Antibody design against 6,7-dimethyl-8-ribityllumazine synthase

The surface this antibody Fv covers on Methanosarcina barkeri 6,7-dimethyl-8-ribityllumazine synthase combines an aspartate-rich loop, nearby helix ends and the start of the chain.

Target sequence: MTISLGFVVAEFNRDLTYQMELLGREHAEFLGATVKETILVPGVFDMPLAIKKLCQRDDIDAVVTIGSVIEGDTDHDQVVMQHAARKIMDLSLEFNKPVTLGIPGPGMTRMAAHERVDYAKRAVEAAVKLVRRL

Starting antibody: VH: QVQLVQSGAEVKKPGSSVKVSCKASGYTFTNYYISWVRQAPGQGLEWMGRINPIIGSTNYAQKFQGRVTITADKSTSTAYMELSSLRSEDTAVYYCARNKHFRPTSFDLAYWGQGTTVTVSS VL: QSVLTQPPSASGTPGQRVTISCSGSSSNIGSSDVNWYQQLPGTAPKLLIYDDDERPRGVPDRFSGSKSGTSASLAISGLQSEDEADYYCAARESSANVLVFGGGIKLTVL

Computed backbone of the complex, before any changes:
């Protein structure tokens, strides 16, 4: 069974999110899934519209979000993450599709962010498991 | 109980259109794709297209592109298939069918309507 | 683009094991799950096998599906007279995200 994924990747902290995207793609290939489309967005707060566009496609089984929210990036990094996570869950229910969270943070140091680039792999794995199980 | 109940048989002239309805019950209508499949007398099954009732998006087999229109009315839990420019070879039984799971890349048609006979003759 | 090929007919006697084949390509059977449908005379099709080898609730375990490469098979063990029907394989054609059926095979129980 070939599972089709859409990626939404934040450009903010691109040095980290580029690594995360590559790890996510590698893990998708390992699991036998295809990344059908990737949408780059400026930041994590900008993801909801891109997620919605991918959810509206009838050839994408799940959406994986990829970002990194580091302490001090904005005055409101915790608010950004809280609202993004809630919208991700809302969109998943609205469109009846897995939308998984590959966004470590908030409140982590840049060193901790580099240690968590594998969150992209976990989000891909969760998406694939949900498509298979649901 | 999941149930798909289709509209009654139709007799049509070449060049006209037909619209078949499929009333769904026993489940949340927007949670599953509805496909339309036809079967000409003595012939095999032929998938025509499907609709995502959440957003109204459709996907059609190339053979029917431009002639078929599939719609859904969430308020009545009813899907419709309209086939235009009818020809004698469109004489068939038309079925609506629902997927087993909501997965865009899956076509496991688990629930079927009773079928609607459409006869196209002069 | 690709056509799922099934023999037009098959036959067996009660109690026998019968295997029904379906051939496709890398863009359909080779890349997506195979479903099987049973159609009794005068009735709508019934989903018999999904995801290559899974049975819906209510389908007897004497029906089994398998897939190898671009080919799929439906096996019916302990053949019964009520198994006389048309059988269709089906798979997603990945290039266009559409469903393709085999031509169907008429199974006669002698």
């Amino acid at each position: 069974m070939t599972i089709s994924l859409g990626f939404v990747v934040a450009e903010f902290n691109r040095d980290l999110t580029y690594q995360m995207e590559l790890l996510g793609r590698e893990h998708a290939e390992f699991l036998g899934a295809t990344v059908k489309e990737t949408i780059l967005v400026p930041g994590v707060f900008d993801m909801p519209l891109a997620i919605k566009k991918l959810c509206q496609r009838d050839d994408i089984d799940a959406v994986v979000t990829i970002g990194s929210v580091i302490e001090g990036d904005t005055d409101h990094d915790q608010v950004v993450m809280q609202h993004a996570a809630r919208k991700i869950m809302d969109l998943s229910l609205e469109f009846n599709k897995p939308v998984t969270l590959g966004i470590p943070g908030p409140g982590m140091t840049r060193m901790a962010a580099h240690e968590r680039v594998d969150y992209a792999k976990r989000a891909v794995e969760a998406a694939v498991k949900l498509v298979r199980r649901l | 109980q999941v149930q798909l109940v289709q509209s009654g048989a139709e007799v049509k002239k070449p060049g006209s259109s037909v619209k078949v309805s499929c009333k769904a019950s026993g489940y949340t209508f927007t949670n599953y794709y509805i496909s339309w499949v036809r079967q000409a007398p003595g012939q095999g099954l032929e998938w025509m297209g499907r609709i995502n009732p959440i957003i109204g998006s459709t996907n059609y087999a190339q053979k029917f592109q431009g002639r078929v229109t599939i719609t859904a009315d969430k308020s009545t839990s009813t899907a419709y298939m309209e086939l235009s420019s009818l020809r004698s070879e469109d004489t068939a039984v038309y079925y609506c069918a629902r997927n087993k799971h909501f997965r865009p890349t899956s076509f496991d048609l688990a629930y079927w309507g009773q079928g609607t006979t459409v006869t196209v003759s002069s | 683009q690709s056509v799922l090929t099934q023999p037009p007919s098959a036959s067996g006697t009660p109690g026998q094991r019968v295997t029904i084949s379906c051939s496709g390509s890398s863009s359909n059977i080779g890349s997506s799950d195979v479903n099987w449908y049973q159609q009794l005379p005068g009735t709508a099709p019934k989903l018999l096998i999904y995801d290559d080898d899974e049975r819906p609730r209510g389908v007897p375990d004497r029906f089994s599906g398998s897939k190898s490469g671009t080919s799929a098979s439906l096996a019916i063990s302990g053949l019964q007279s009520e198994d006389e029907a048309d059988y269709y394989c089906a798979a997603r054609e990945s290039s266009a995200n559409v469903l393709v059926f085999g031509g169907g095979i008429k199974l006669t129980v002698l």

Every structure and binding outcome here is computed, and nothing is measured. Numbering is sequential along each chain. Antibody residues are marked heavy or light, and all others belong to the target. Each trial is compared with the running best, initially the starting antibody, and its mutations carry forward only where stated.

Problem: Heavy I54 rests on F95, heavy F102 lies against N96 and K97, and the backbone of light S31 hydrogen-bonds to T2. What does heavy I54L + heavy F102W + light S31A do?

Solution: Predicted binding is far stronger, and all three mutations carry forward. The leucine stays on F95, while the alanine only grazes T2. The tryptophan reaches P98, V131 and L134 and hydrogen-bonds to the L134 backbone. Nearby, heavy H101 bonds to the V131 backbone and heavy R103 forms a salt bridge with D61. The larger ring probably suits this nonpolar patch, though its contribution is not isolated.

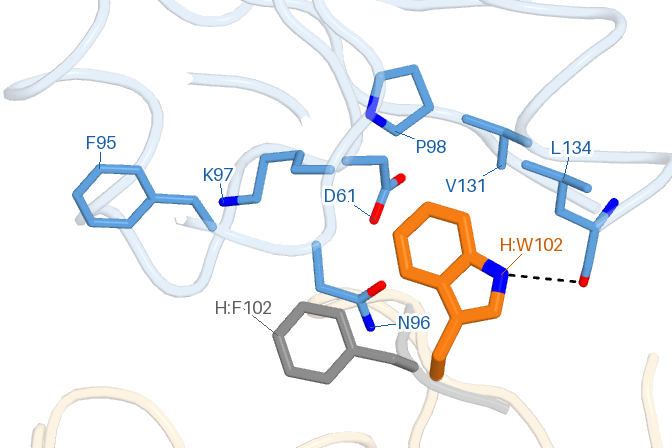
Heavy F102W is shown near target N96, P98, V131 and L134, with the old side chain gray, the new one orange and target residues blue. Only one of the repeated predictions is pictured each time, with dashes for its possible hydrogen bonds; the text follows the consensus of the predictions, so the two can differ.

Problem: Light R92 sits near K36, another positive charge. How does light R92H fare?

Solution: Computed binding goes down. The histidine has no stable contact, and heavy H101 loses its bond to V131, although the light chain gains contacts at M1 and T2. Such shifts may outweigh any relief from repulsion.

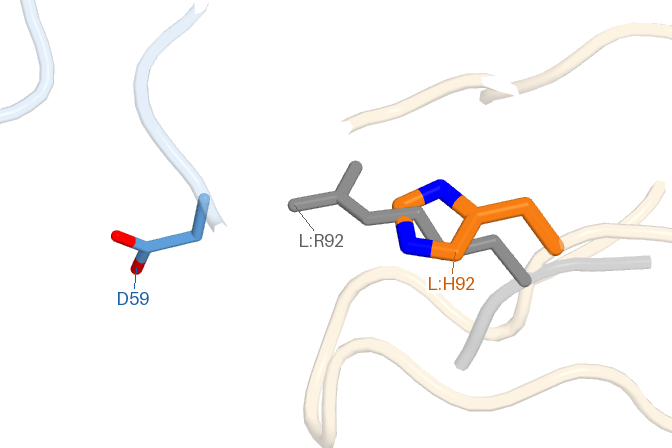
Light R92H appears with target D59.

Problem: Heavy W102 covers the P98 patch, while heavy R103 touches M1, T2 and D61. What follows from heavy W102V + heavy R103Q?

Solution: The modelled interaction gets much weaker. Valine reaches only L134, and glutamine keeps the arginine's partners but cannot form a salt bridge. Lost bulk and lost charge may both matter.

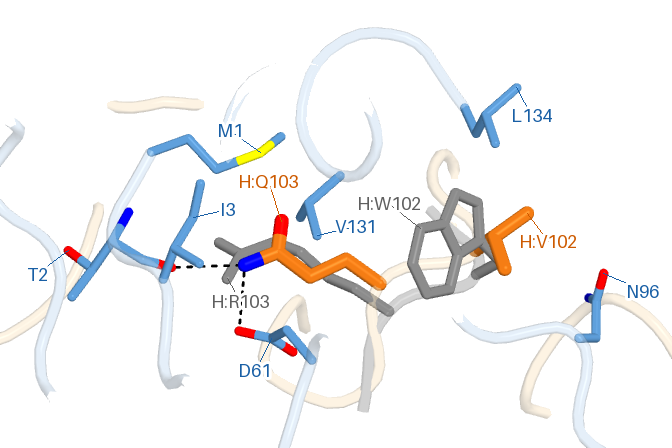
Heavy W102V + heavy R103Q is drawn with target M1, D61, V131 and L134.

Problem: Heavy S57 hydrogen-bonds to D58, and heavy W102 to the L134 backbone. What about heavy S57T + heavy W102F?

Solution: Predicted affinity is lower. Threonine keeps the D58 bond, but phenylalanine leaves the patch for N96 and heavy R103 loses its salt bridge, making the ring swap the likelier cause.

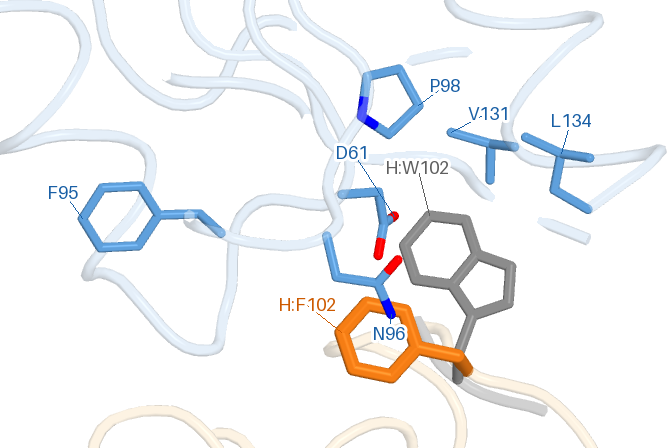
Heavy W102F is shown among target N96, P98, V131 and L134.

Problem: Heavy Y33 lies against D58 and hydrogen-bonds to it. What does heavy Y33A do?

Solution: It is predicted to diminish binding. Alanine makes no lasting contact, and heavy R50 loses its bond to the D58 backbone, suggesting that the ring helps seat this loop.

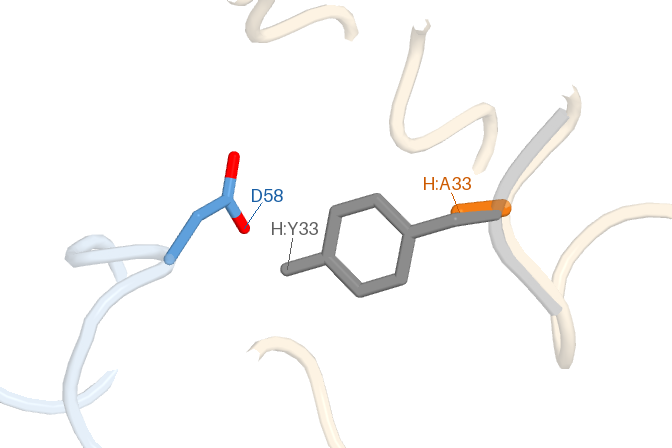
Heavy Y33A appears beside target D58.

Problem: Heavy H101 bonds to V131, heavy W102 covers the adjoining patch, and light D51 grazes M1. How does heavy H101L + heavy W102Y + light D51V compare?

Solution: Computed binding goes down sharply. The complex cannot be modelled reliably, so contacts cannot explain the result.

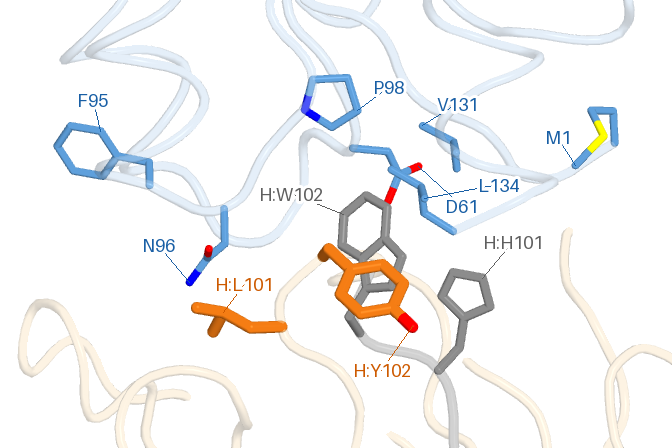
Heavy H101L + heavy W102Y is drawn with target P98, V131 and L134.

Problem: Heavy Y33 and heavy S57 hold D58, and heavy W102 meets P98, V131 and L134. What comes of heavy Y33A + heavy S57T + heavy W102F?

Solution: Predicted binding is much weaker. Threonine still bonds to D58, but the alanine and heavy R50 let go of it, and phenylalanine touches L134 without a hydrogen bond. Losses at the two sites plausibly add up.

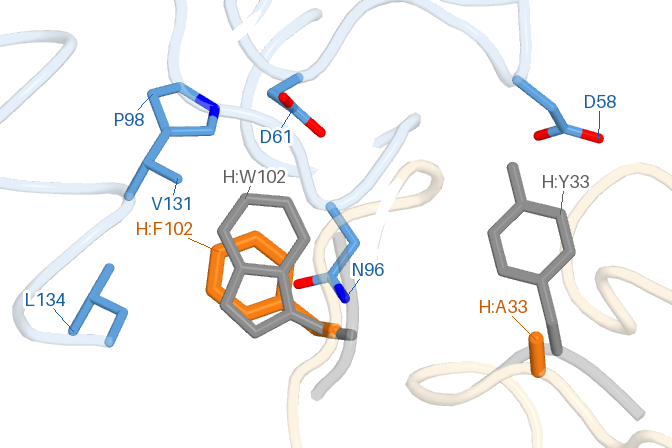
Heavy Y33A + heavy W102F appears with target D58, N96, P98 and L134.

Problem: Heavy N99 has no stable target contact, and light S94 just brushes K36. What does heavy N99S + light S94D do?

Solution: Predicted affinity is slightly higher, and both mutations join the running best. The aspartate forms a salt bridge with K36, the serine stays out of contact, and heavy P104 now meets K97. Either the charge pair or a subtle loop adjustment could be responsible.

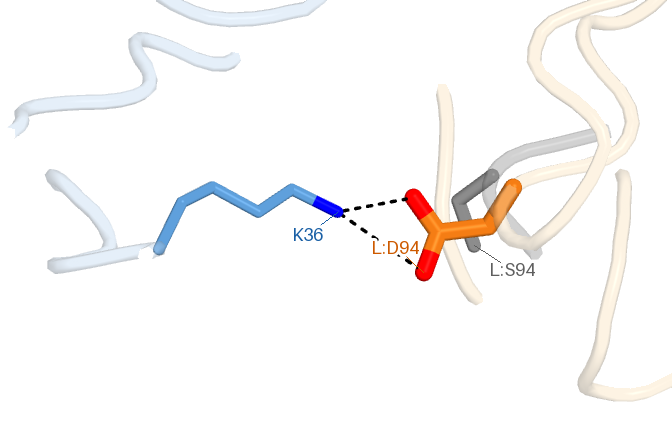
Light S94D is shown beside target K36.

Problem: Light D51 now rests against M1. What happens with light D51Y?

Solution: Computed binding is essentially unchanged. Tyrosine also rests on M1, so this contact seems not to need a charge.

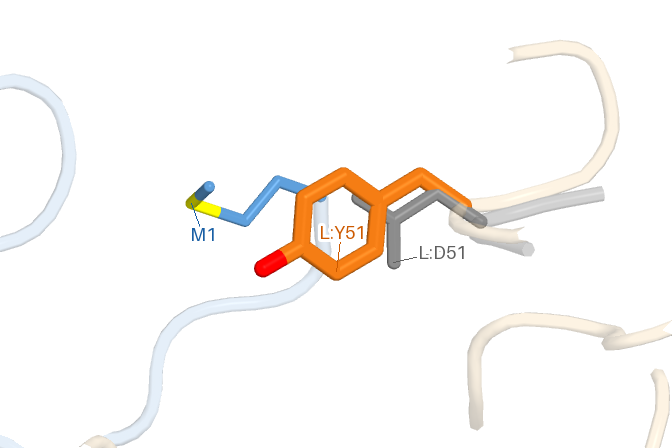
Light D51Y is drawn with target M1.

Problem: Light N97 hydrogen-bonds to the D58 backbone and lies against D59. How does light N97Y fare?

Solution: The modelled interaction gets far weaker. Tyrosine still touches D59 but loses the bond, and heavy W102 and heavy R103 lose their bonds to the target backbone too. A compact amide probably fits where a bulky ring disturbs the interface.

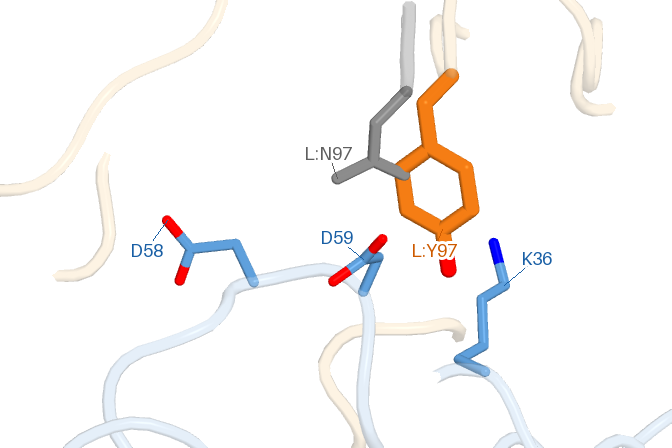
Light N97Y appears with target K36, D58 and D59.

Problem: Heavy L54 touches F95, and heavy W102 occupies the P98 patch. What follows from heavy L54F + heavy W102F?

Solution: Predicted affinity is much lower. Heavy F54 spreads across E94, F95 and N96, but heavy F102 retreats to N96 and the D61 salt bridge disappears. Removing tryptophan again looks costly, though either mutation may contribute.

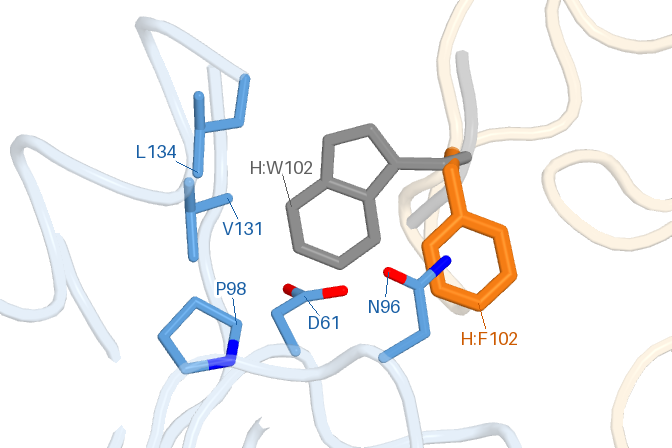
Heavy W102F is drawn with target D61, N96, P98 and L134.

Problem: Light D94 forms a salt bridge with K36. What does light D94A do?

Solution: Predicted binding stays about level, although alanine hardly reaches K36. The bridge apparently adds little, which cautions against crediting it for the earlier gain. The running best keeps the aspartate.

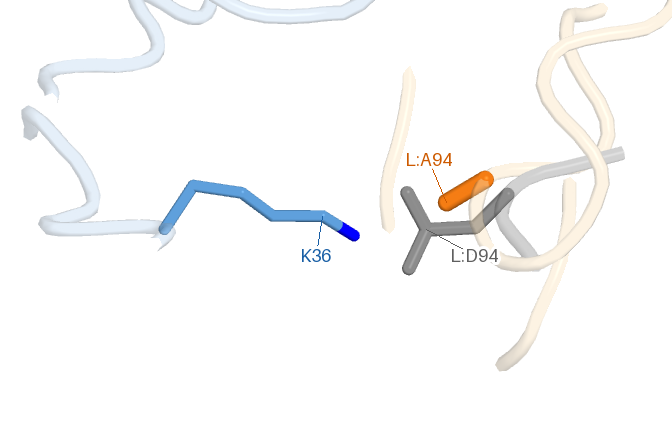
Light D94A appears beside target K36.

Problem: Heavy Y33 meets D58 with both its ring and its hydroxyl. What about heavy Y33F?

Solution: It is predicted to boost binding slightly, and carries forward. The ring stays against D58 without the hydrogen bond, so packing seems to be what counts. The contacts do not explain the small gain itself.

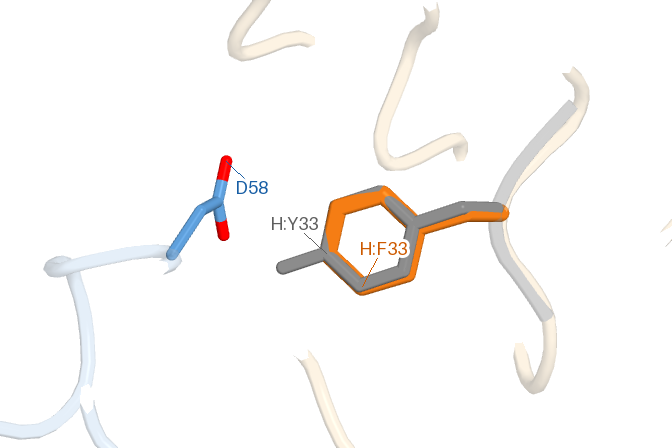
Heavy Y33F is shown with target D58.

Problem: Heavy F33 lies against the negatively charged D58. How does heavy F33K compare?

Solution: Computed binding goes down steeply. Despite its opposite charge, lysine scarcely contacts D58, and heavy R50 loses its bond there. As with alanine, the missing ring is the likely cause.

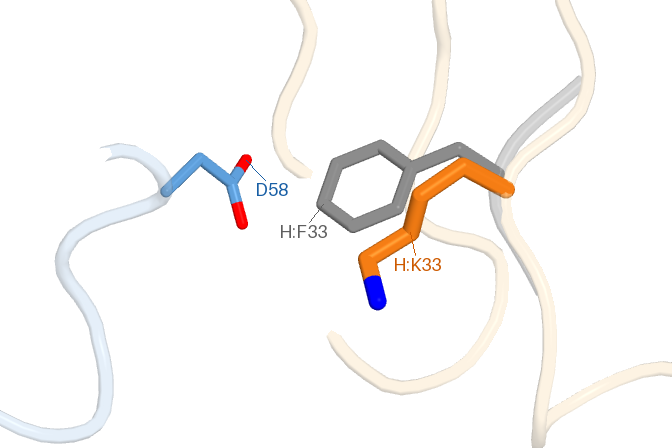
Heavy F33K is drawn beside target D58.

Problem: Heavy H101 bonds to the backbones of V131 and L134, while heavy D108 and light A96 have no stable target contact. What comes of heavy H101G + heavy D108A + light A96S?

Solution: The modelled interaction is about as strong as before. None of the new residues holds the target, suggesting that the histidine's bonds are dispensable, unless the other mutations compensate.

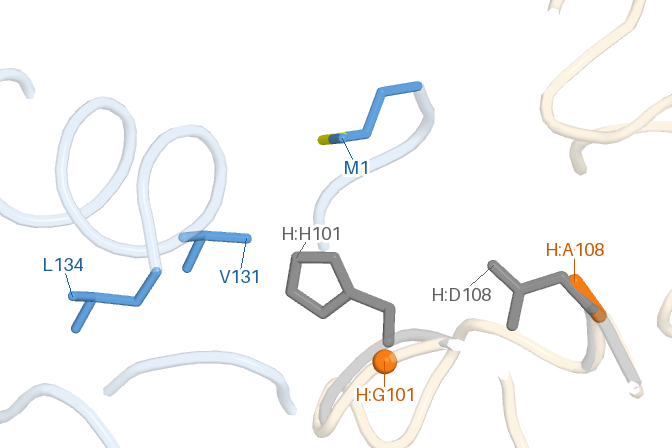
Heavy H101G + heavy D108A appears with target M1, V131 and L134.

Problem: Heavy N52 bonds to the side chain of D58, and light N97 to its backbone. What does heavy N52R + light N97R do?

Solution: Predicted binding is far weaker. Heavy R52 gains a salt bridge with D58 and bonds to the C55 and F95 backbones, but approaches the positive K97. Light R97 loses the D58 bond and only skims D59. Repulsion, bulk or the lost bond could outweigh the new contacts.

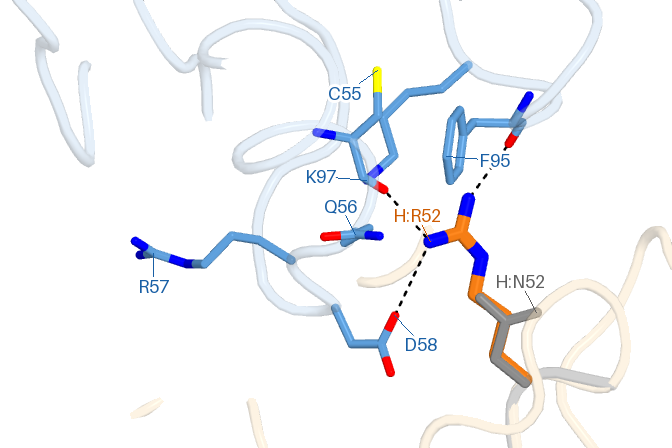
Heavy N52R is shown among target C55, D58, F95 and K97.

Problem: Heavy I55 rests on Q56 and F95, and light N97 holds D58 and D59. How does heavy I55N + light N97R fare?

Solution: The pair is predicted to diminish binding greatly. No reliable arrangement emerges to show why, though the result agrees with the other replacements of light N97.

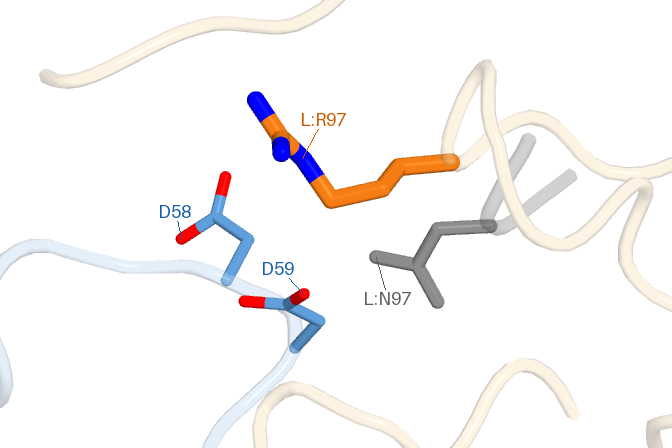
Light N97R is drawn with target D58 and D59.

The overall best carries heavy Y33F + heavy I54L + heavy N99S + heavy F102W + light S31A + light S94D. Its interface is confidently modelled, and its predicted binding is far stronger than at the start.

Final antibody: VH: QVQLVQSGAEVKKPGSSVKVSCKASGYTFTNYFISWVRQAPGQGLEWMGRINPLIGSTNYAQKFQGRVTITADKSTSTAYMELSSLRSEDTAVYYCARSKHWRPTSFDLAYWGQGTTVTVSS VL: QSVLTQPPSASGTPGQRVTISCSGSSSNIGASDVNWYQQLPGTAPKLLIYDDDERPRGVPDRFSGSKSGTSASLAISGLQSEDEADYYCAAREDSANVLVFGGGIKLTVL

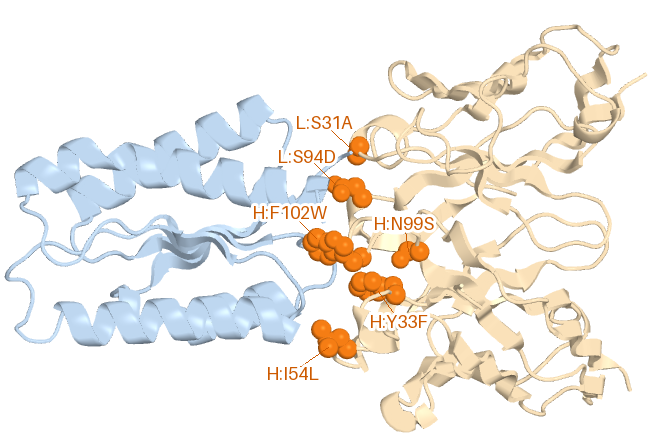
The whole final complex shows the target in pale blue and the antibody in pale orange, with side chains that differ from the start as orange spheres.

The predictions favor a binder that holds both the acidic loop from D58 to D61 and the nonpolar patch of P98, V131 and L134. At the loop, single mutations support an aromatic ring at heavy 33 and a compact, hydrogen-bonding asparagine at light 97. Combined mutations point to tryptophan at heavy 102 for the patch and arginine at heavy 103 for D61. The best models also keep small polar residues at heavy 52 and 57 against D58, aliphatic ones at heavy 54 and 55 against F95, and arginine at light 92.

Light 51, light 94 and perhaps heavy 101 appear more tolerant. The predictions argue against shrinking heavy 102, removing the ring at heavy 33, enlarging light 97, or placing long positive side chains around D58 simply because it is acidic.